# Reading a minibinder's interface with a Campylobacter acetyltransferase

A phenylalanine near the end of the target's chain lies against several side chains of the starting binder, its ring offering a broad nonpolar surface. The target is a GNAT family acetyltransferase from Campylobacter, possibly one domain of it, and the binder is a 69-residue miniprotein.

Target sequence: MKFIFKHFSSLSVSEFYEIIRLRIKIFVVEQKCAYEECDEKDKDAYFLMVLSDDAQLVGTLRILKRGVSFPQISIGRVAVDARYRGQRIARQMLEAAINFYC

Starting binder: QPLLEADEAPLEYVAEPSEGRFETPLPKELDDDAAIAHATLERVGPNEVRVTIHFRDGTTVTETVRKRQ

Backbone model:
């Protein structure tokens, strides 16, 4: 698997479409969360994309700058494709985000 | 150096799978790939970050992690 960070301004339309598709599948369809998925915070966020060997998006999270949601830098929208669960991908994503920050 | 602490951060970055590991164990609840609600990062030293993880079940775990040099 590849772990790629991109700022919103560097995402292609197709990449952002896949990120939103995965977020909707996990948060809206599976978890039944009533949040607005597009909350304008994405536009100045960094995104982690976890890509399978077939270049499919299997995991994502977003990193927000200080003061956007919390006084601290924050990580949210953590989603793992249901077909890839049980491989500790969420742990690996959080570790990658901490390494990117630190 | 912290990339997100500076005004300059790379717009794209491929994370290398590395043999380096954090020296602080992260909680085993992270093995549930659907468990995280959100987390915050706060720098508390030159190479130390306080990570606070909020899980969907309402629990919160705080760890201080150090990046290997």
């Amino acid at each position: 698997m590849k772990f790629i960070f991109k700022h919103f301004s560097s995402l292609s339309v197709s990449e952002f479409y896949e990120i939103i598709r995965l977020r909707i599948k996990i948060f809206v369809v599976e978890q039944k969360c009533a949040y607005e998925e597009c909350d304008e915070k994405d536009k100045d966020a960094y995104f982690l994309m976890v890509l399978s060997d077939d270049a499919q998006l299997v995991g994502t999270l977003r990193i927000l700058k200080r003061g956007v949601s919390f006084p601290q830098i924050s990580i949210g929208r953590v989603a793992v494709d249901a077909r890839y669960r049980g491989q500790r991908i969420a742990r690996q994503m959080l570790e990658a985000a901490i390494n990117f920050y630190c | 150096q912290p990339l997100l602490e500076a005004d300059e951060a790379p717009l794209e970055y491929v994370a290398e799978p590395s043999e380096g590991r954090f020296e602080t164990p992260l909680p085993k609840e992270l093995d549930d790939d659907a468990a995280i609600a959100h987390a915050t990062l706060e720098r508390v030293g030159p190479n130390e970050v306080r990570v606070t993880i909020h899980f969907r079940d309402g629990t919160t775990v705080t760890e201080t992690v150090r990046k290997r040099q």

That phenylalanine is the target's F100. The binder also pairs its backbone with target strands around F5 and I75, and lies along the target helix bearing R91, L94 and I98. All structures and effects on binding here are computed, not measured, and reflect how a structure prediction model judges the interface.

Each variant changes the working design, the best binder so far, and is compared with it.

## Variant 1

Q: After L11→D, how well is the binder predicted to bind?

A: About as well as before. In this binder loop, leucine and aspartate both rest against the target's H7 and share a backbone hydrogen bond with it. That bond needs no particular side chain, which may explain the tolerance. The starting binder remains the working design.

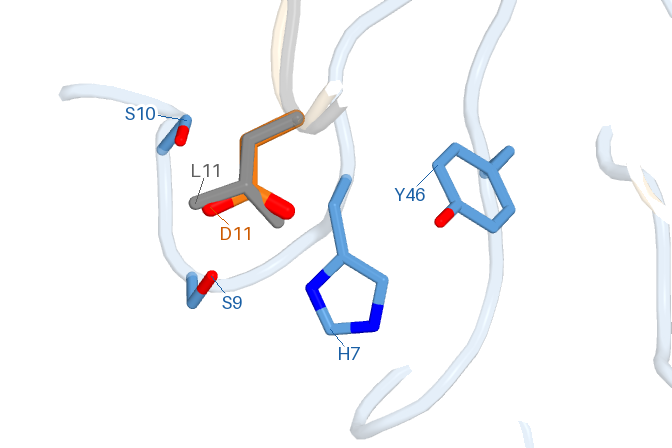
L11→D near the target's H7, S9, S10 and Y46, with the old side chain gray, the new one orange and target residues blue. The close-ups each come from a single predicted structure, whose polar contacts are dashed; the text counts only contacts that most of the models share.

## Variant 2

Q: Is a gain, a loss or no change expected from E12→L?

A: No change. Glutamate, in the binder's first strand, lies against the target's K6 and S10, while leucine keeps only K6. A negative charge beside lysine looks useful, but it forms no salt bridge here and seems dispensable. Leucine is not adopted.

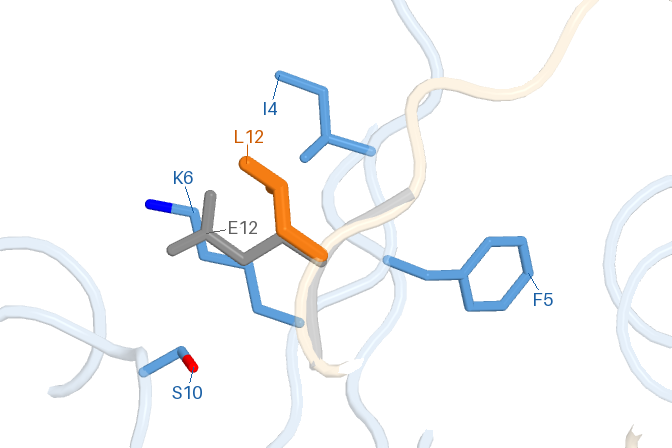
E12→L beside the target's I4, F5, K6 and S10.

## Variant 3

Q: Are E12→I and F22→P together good or bad for predicted binding?

A: Neither. Isoleucine keeps the contacts with the target's K6 and S10. Proline, in a binder loop, gives up the phenylalanine's hold on the target's E95, I98 and N99. Either that ring matters little or the changes offset each other. The working design stays as it is.

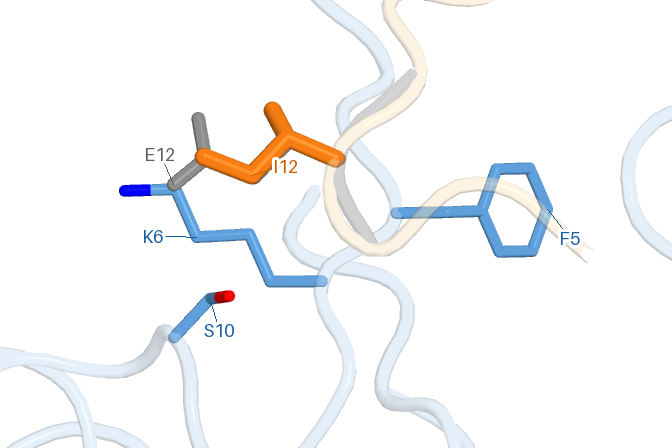
E12→I with the target's F5, K6 and S10.

## Variant 4

Q: Does E12→D strengthen the modelled binding?

A: No, it stays about the same. The shorter acid still touches the target's K6, and now hydrogen bonds to S10 where glutamate simply leaned on it. A bond at the surface competes with water, so it may add little. Aspartate is set aside.

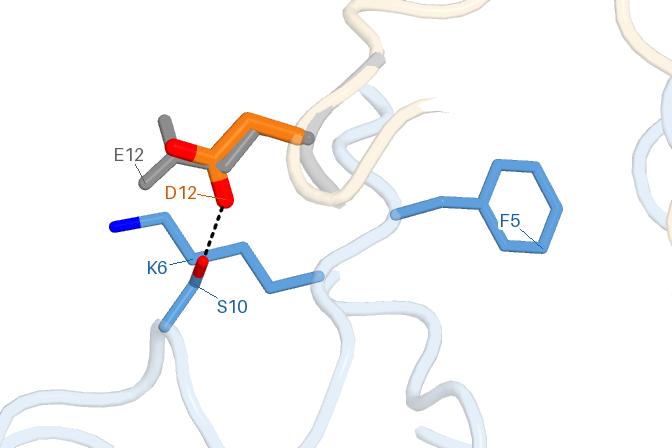
E12→D with the target's F5, K6 and S10.

## Variant 5

Q: Which way does predicted affinity move with A37→E and R56→H?

A: It stays put. Position 37, in the binder's second strand, only grazes the target's G76 as alanine, and G76 and R77 as glutamate. Histidine in the loop at 56 loses arginine's hydrogen bond to the target's Q31 and hardly reaches it. Both positions appear peripheral, and neither change is kept.

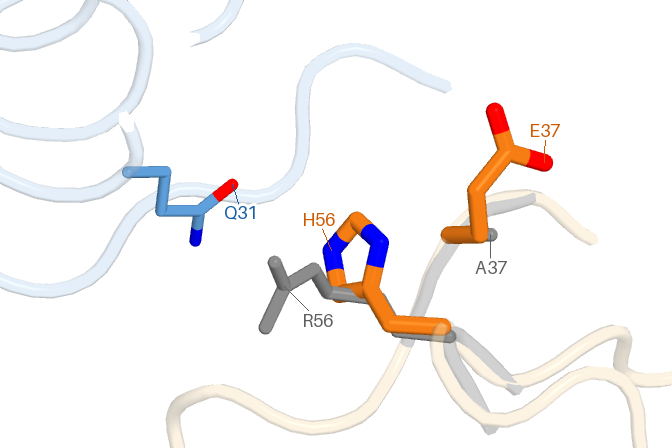
A37→E and R56→H, with the target's Q31.

## Variant 6

Q: Where does H38→N stand against the working design in predicted binding?

A: Level with it. Asparagine in the binder's second strand lies against the target's F70 just as histidine does, so a ring seems unnecessary. Elsewhere the binder's D33 loses contact with the target's V80, R88 and I89 without evident cost. Histidine stays.

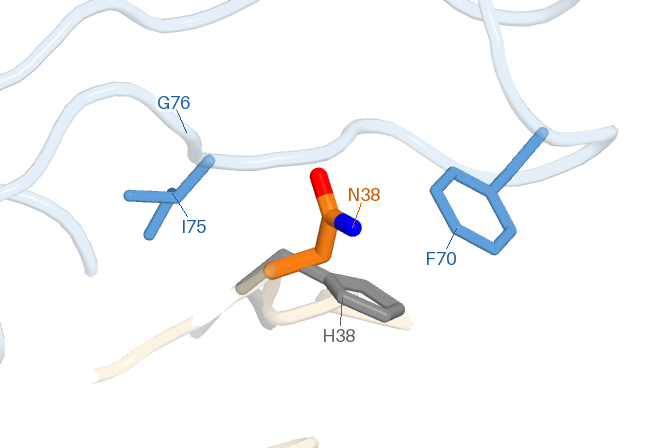
H38→N near the target's F70, I75 and G76.

## Variant 7

Q: After L11→I and F22→L, how well should we expect the binder to bind?

A: Probably much as before. Residue 11 keeps its backbone bond to the target's H7, adds one to S10, and shifts its packing from H7 to S10. Leucine at 22 still covers the target's E95 and I98 but misses N99. These nonpolar swaps preserve much of the fit, and neither is carried forward.

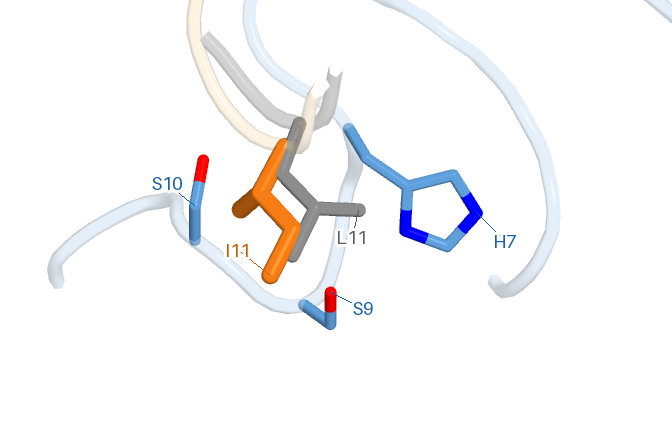
L11→I beside the target's H7, S9 and S10.

## Variant 8

Q: Gain, loss or no change in predicted binding from L3→A and A15→Q?

A: No change. Alanine in the binder's opening loop only brushes the target's F100, where leucine makes firm contact. Glutamine at 15 keeps the backbone bond to the target's F3, trades packing on F3 for F5 and A96, and hydrogen bonds to N99 and the A96 backbone. The richer contacts bring no net benefit in this pair, which is left behind.

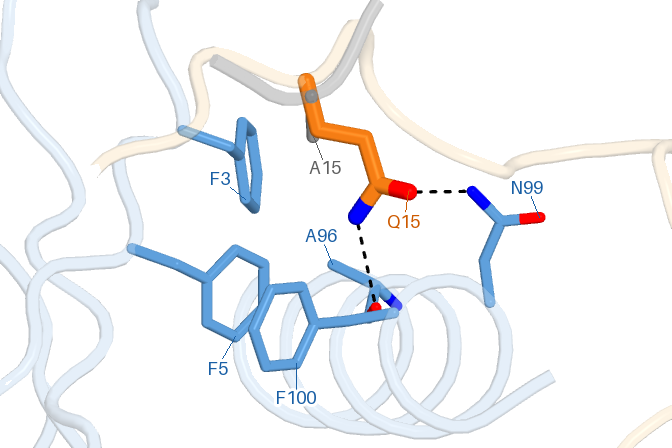
A15→Q among the target's F3, F5, A96, N99 and F100.

## Variant 9

Q: Good or bad for modelled binding: Y13→W with A37→H?

A: Neither good nor bad. Like tyrosine, tryptophan in the binder's first strand contacts the target's F5 and F100 and bonds to the F5 backbone. Either aromatic side chain seems to suit those rings. Histidine at 37 skims the target's G76 and R77, hardly more than alanine does. The working design is unchanged.

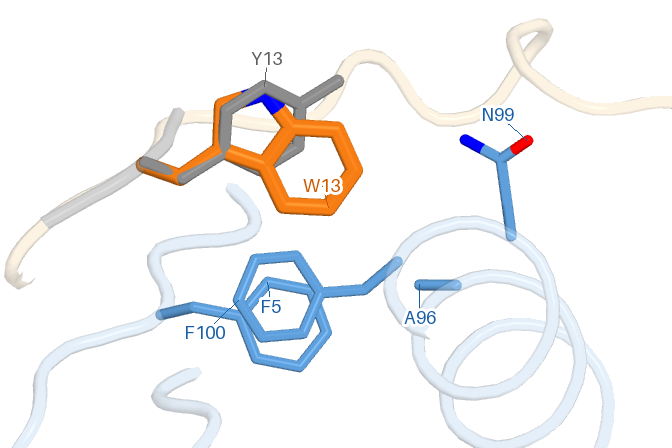
Y13→W with the target's F5, A96, N99 and F100.

## Variant 10

Q: Do A34→G and A39→P strengthen predicted binding?

A: No, it becomes far weaker. Alanine 34, in a binder loop, grazes the target's Q31 and R85, whereas glycine makes a backbone bond to Q31. Proline at 39 retains backbone bonding to the target's I75 and adds packing against it.

These contacts do not explain the loss. Proline lacks an amide hydrogen and may strain the binder's second strand, while glycine may loosen the loop, but we cannot separate their effects. Both are discarded.

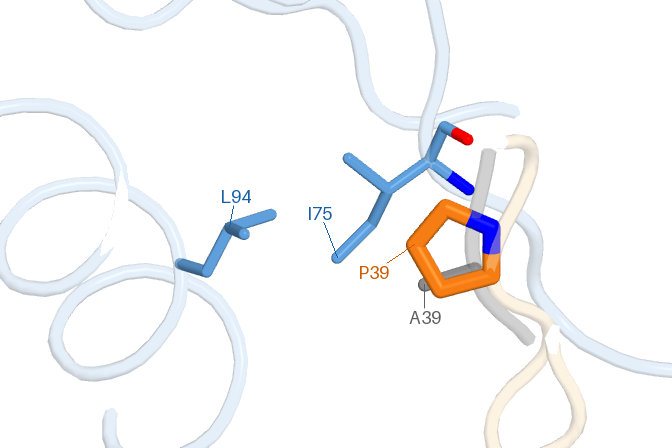
A39→P near the target's I75 and L94.

## Variant 11

Q: In which direction does R56→D move the computed affinity?

A: Nowhere to speak of. The short aspartate scarcely meets the target's Q31, losing arginine's hydrogen bond and packing. Since even reversing the charge is tolerated, that contact probably contributes little in this design. Arginine stays.

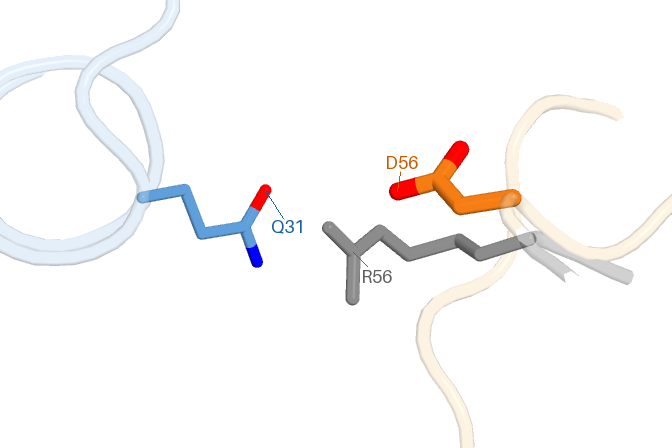
R56→D with the target's Q31.

## Variant 12

Q: Is A39→V predicted to be ahead of the working design, behind it or level?

A: Level. Valine suits strands and preserves alanine's backbone bond to the target's I75, so this position evidently has room for a somewhat larger side chain. The binder's D31 loses its salt bridge to the target's R91 without apparent harm. Valine is not kept.

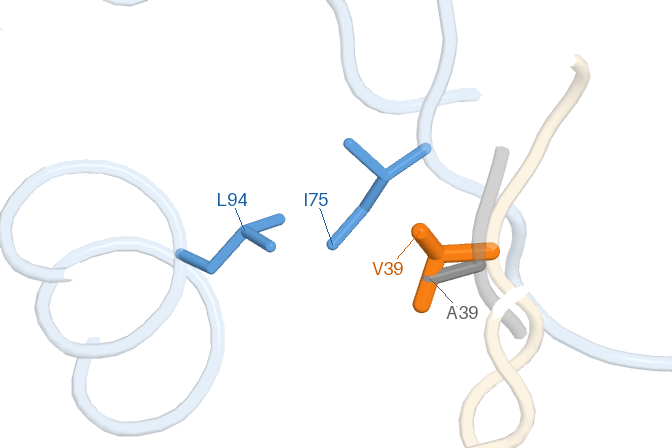
A39→V near the target's I75 and L94.

## Variant 13

Q: After L3→N, how well does the binder bind in the model?

A: Probably better than before. Asparagine gives up leucine's packing on the target's F100 and only brushes F100, Y101 and C102. Its neighbours take over: the binder's P2 settles against F100, L4 forms a backbone bond with F100, and E5 reaches the target's I73.

The benefit plausibly comes from a reseated loop. Removing leucine may not be enough, since alanine here, paired with A15→Q, brings no gain. This variant becomes the working design.

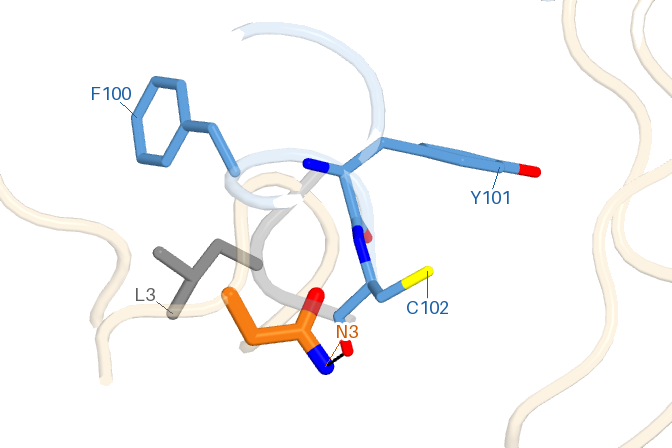
L3→N beside the target's F100, Y101 and C102.

## Variant 14

Q: Does the model give a gain, a loss or no change for I53→A?

A: No change. Shortening this side chain in the binder's third strand removes its contact with the target's L94. The binder's I36 now meets L94 and its V49 meets the target's I98, so other nonpolar residues may compensate. Isoleucine is retained.

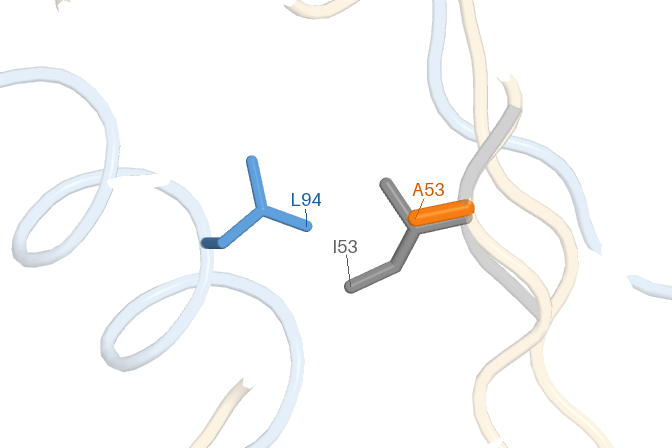
I53→A with the target's L94.

## Variant 15

Q: Are L11→D and E12→I together good or bad for expected binding?

A: Good. Locally little differs: residue 11 keeps its backbone bond and packing with the target's H7, and residue 12 still lies against K6 and S10. Further away, the binder's L4 and E5 gain backbone bonds to the target's Y101 and its A9 packs against Y46, although E5 loses a salt bridge to the target's R66.

Aspartate suits loops and isoleucine suits strands, so the pair may help position the binder's opening segment. Both appear in earlier neutral variants that lack N3, so neither earns the credit alone. Both join N3 in the working design.

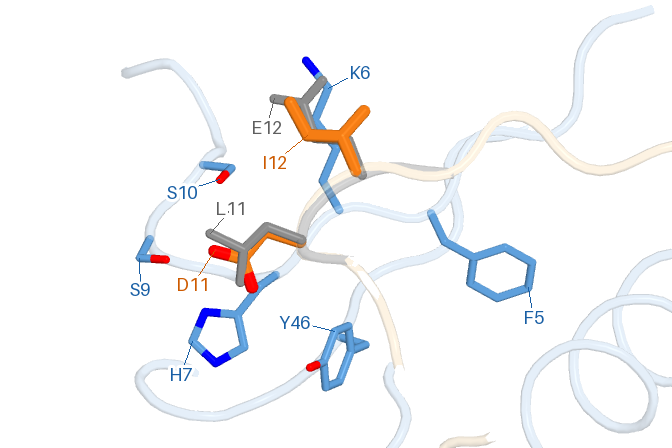
L11→D and E12→I with the target's F5, K6, H7, S9, S10 and Y46.

## Variant 16

Q: Is R56→K predicted to strengthen binding?

A: No, it remains about the same. Arginine now hydrogen bonds to the side chain and backbone of the target's Q31 and touches C33. Lysine bonds to the target's Q31 and Y35 and also touches C33. One long, positive side chain seems to stand in for the other, and arginine stays.

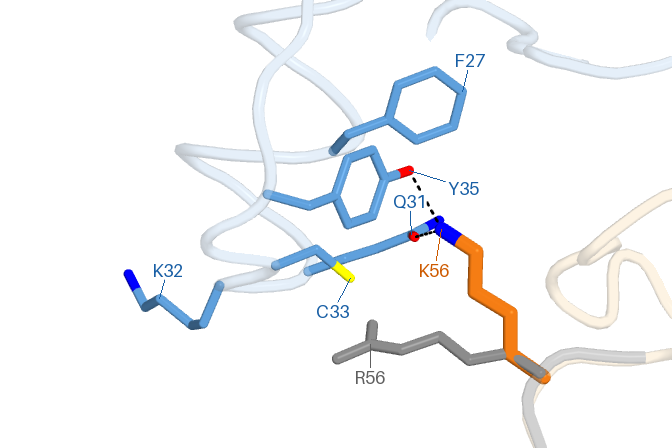
R56→K among the target's F27, Q31, K32, C33 and Y35.

## Variant 17

Q: Which way does expected affinity move with A35→S and K67→R?

A: Downward. In a binder loop, serine loses alanine's faint contact with the target's Q31. Arginine, near the binder's end, keeps lysine's hydrogen bonds to the target's N99 and the C102 backbone, and adds packing on C102.

Elsewhere the binder's R43 slips off the target's Y101, and its R56 loses C33 and the Q31 backbone, while its D33 regains contacts. The contacts offer no clear cause, and neither change is kept.

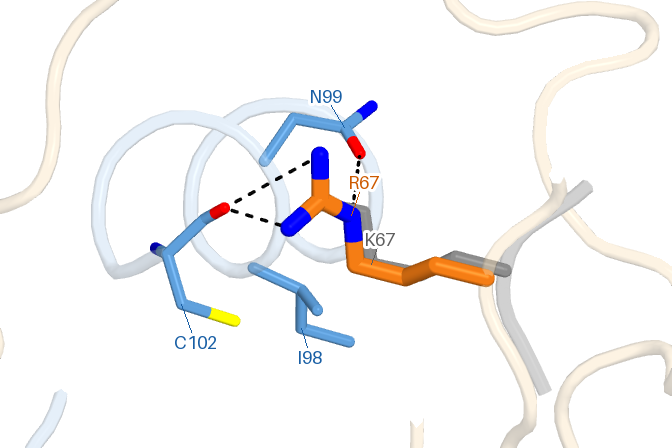
K67→R with the target's I98, N99 and C102.

## Variant 18

Q: Where do D31→W and R56→Y place the binder relative to the working design in predicted binding?

A: Behind it. Aspartate in the binder's helix forms salt bridges with the target's R88 and R91, while uncharged tryptophan loses them and merely grazes A90. Tyrosine at 56 gives up the bonds to the target's Q31 and the contact with C33, only brushing F27 and Q31.

Because position 56 tolerates other substitutions, the lost charge pairing is the likelier cause, though this variant does not isolate it. The pair is dropped.

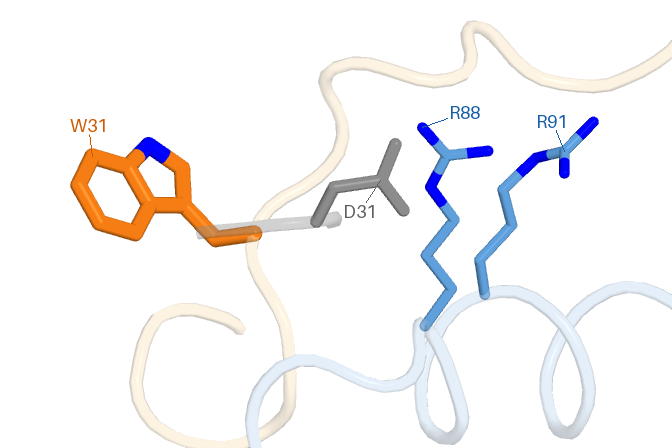
D31→W with the target's R88 and R91.

## Variant 19

Q: After V14→E, how well is the binder expected to bind?

A: About as well as before. Valine in the binder's first strand lightly touches the target's F3 and I4, and the longer glutamate packs against I4. A charged tip gains little from a nonpolar partner, which may explain the result. Valine stays.

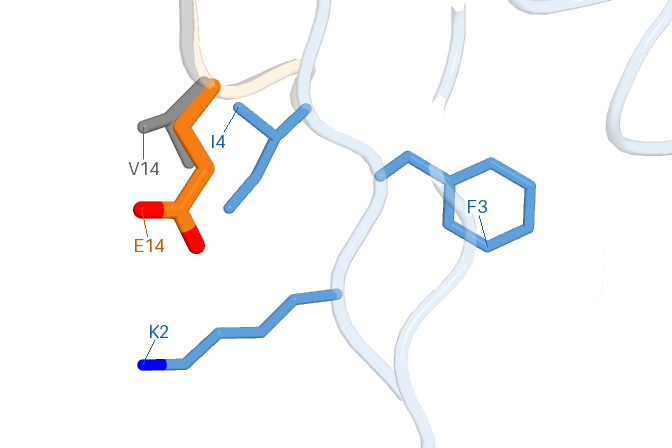
V14→E near the target's K2, F3 and I4.

## What this target wants from a binder

The best design overall is variant 15, carrying L3→N, L11→D and E12→I. It is predicted to bind better than the starting binder, with a confidently modelled interface.

Final binder: QPNLEADEAPDIYVAEPSEGRFETPLPKELDDDAAIAHATLERVGPNEVRVTIHFRDGTTVTETVRKRQ

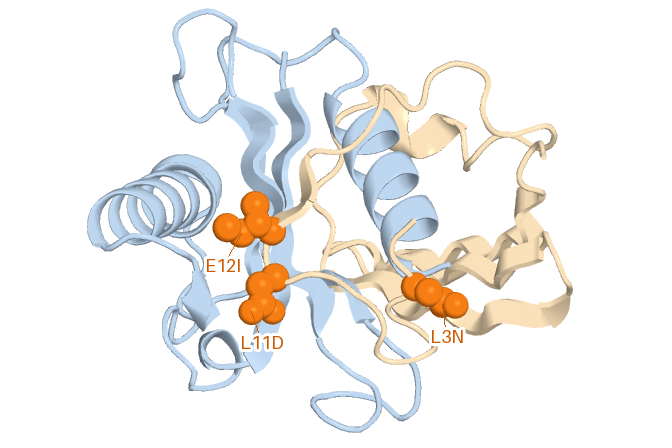
The whole final complex, with the target pale blue, the binder pale orange and side chains that differ from the start as orange spheres.

The predictions favor backbone pairing. Binder residues 11, 13 and 15 pair with the target's H7, F5 and F3, and residues 39 and 41 with its I75 and I73. Both improvements coincide with new backbone bonds from binder residues 4 or 5 to the target's F100 or Y101. The favored supporting combination is asparagine at 3, aspartate at 11 and isoleucine at 12.

Nonpolar side chains fill out the modelled interface. The binder's L4 sits among the target's Y46, I63, I73, F100 and Y101, and an aromatic residue at 13 meets F5 and F100. The binder's L26, L30, L41, V49 and V51 together cover the target's L94 and I98. These leucines and valines are never varied, so their importance is inferred from contacts. Facing the target's R88 and R91, the predictions favor keeping an acid at binder position 31, while positions 37, 38 and 56 appear more forgiving.

The predictions argue most strongly against glycine at 34 with proline at 39, and also against aromatics at both 31 and 56, or serine at 35 with arginine at 67. Extra side-chain contacts often leave predicted binding unchanged, so judge each change by how the neighbouring backbone settles against the target as well.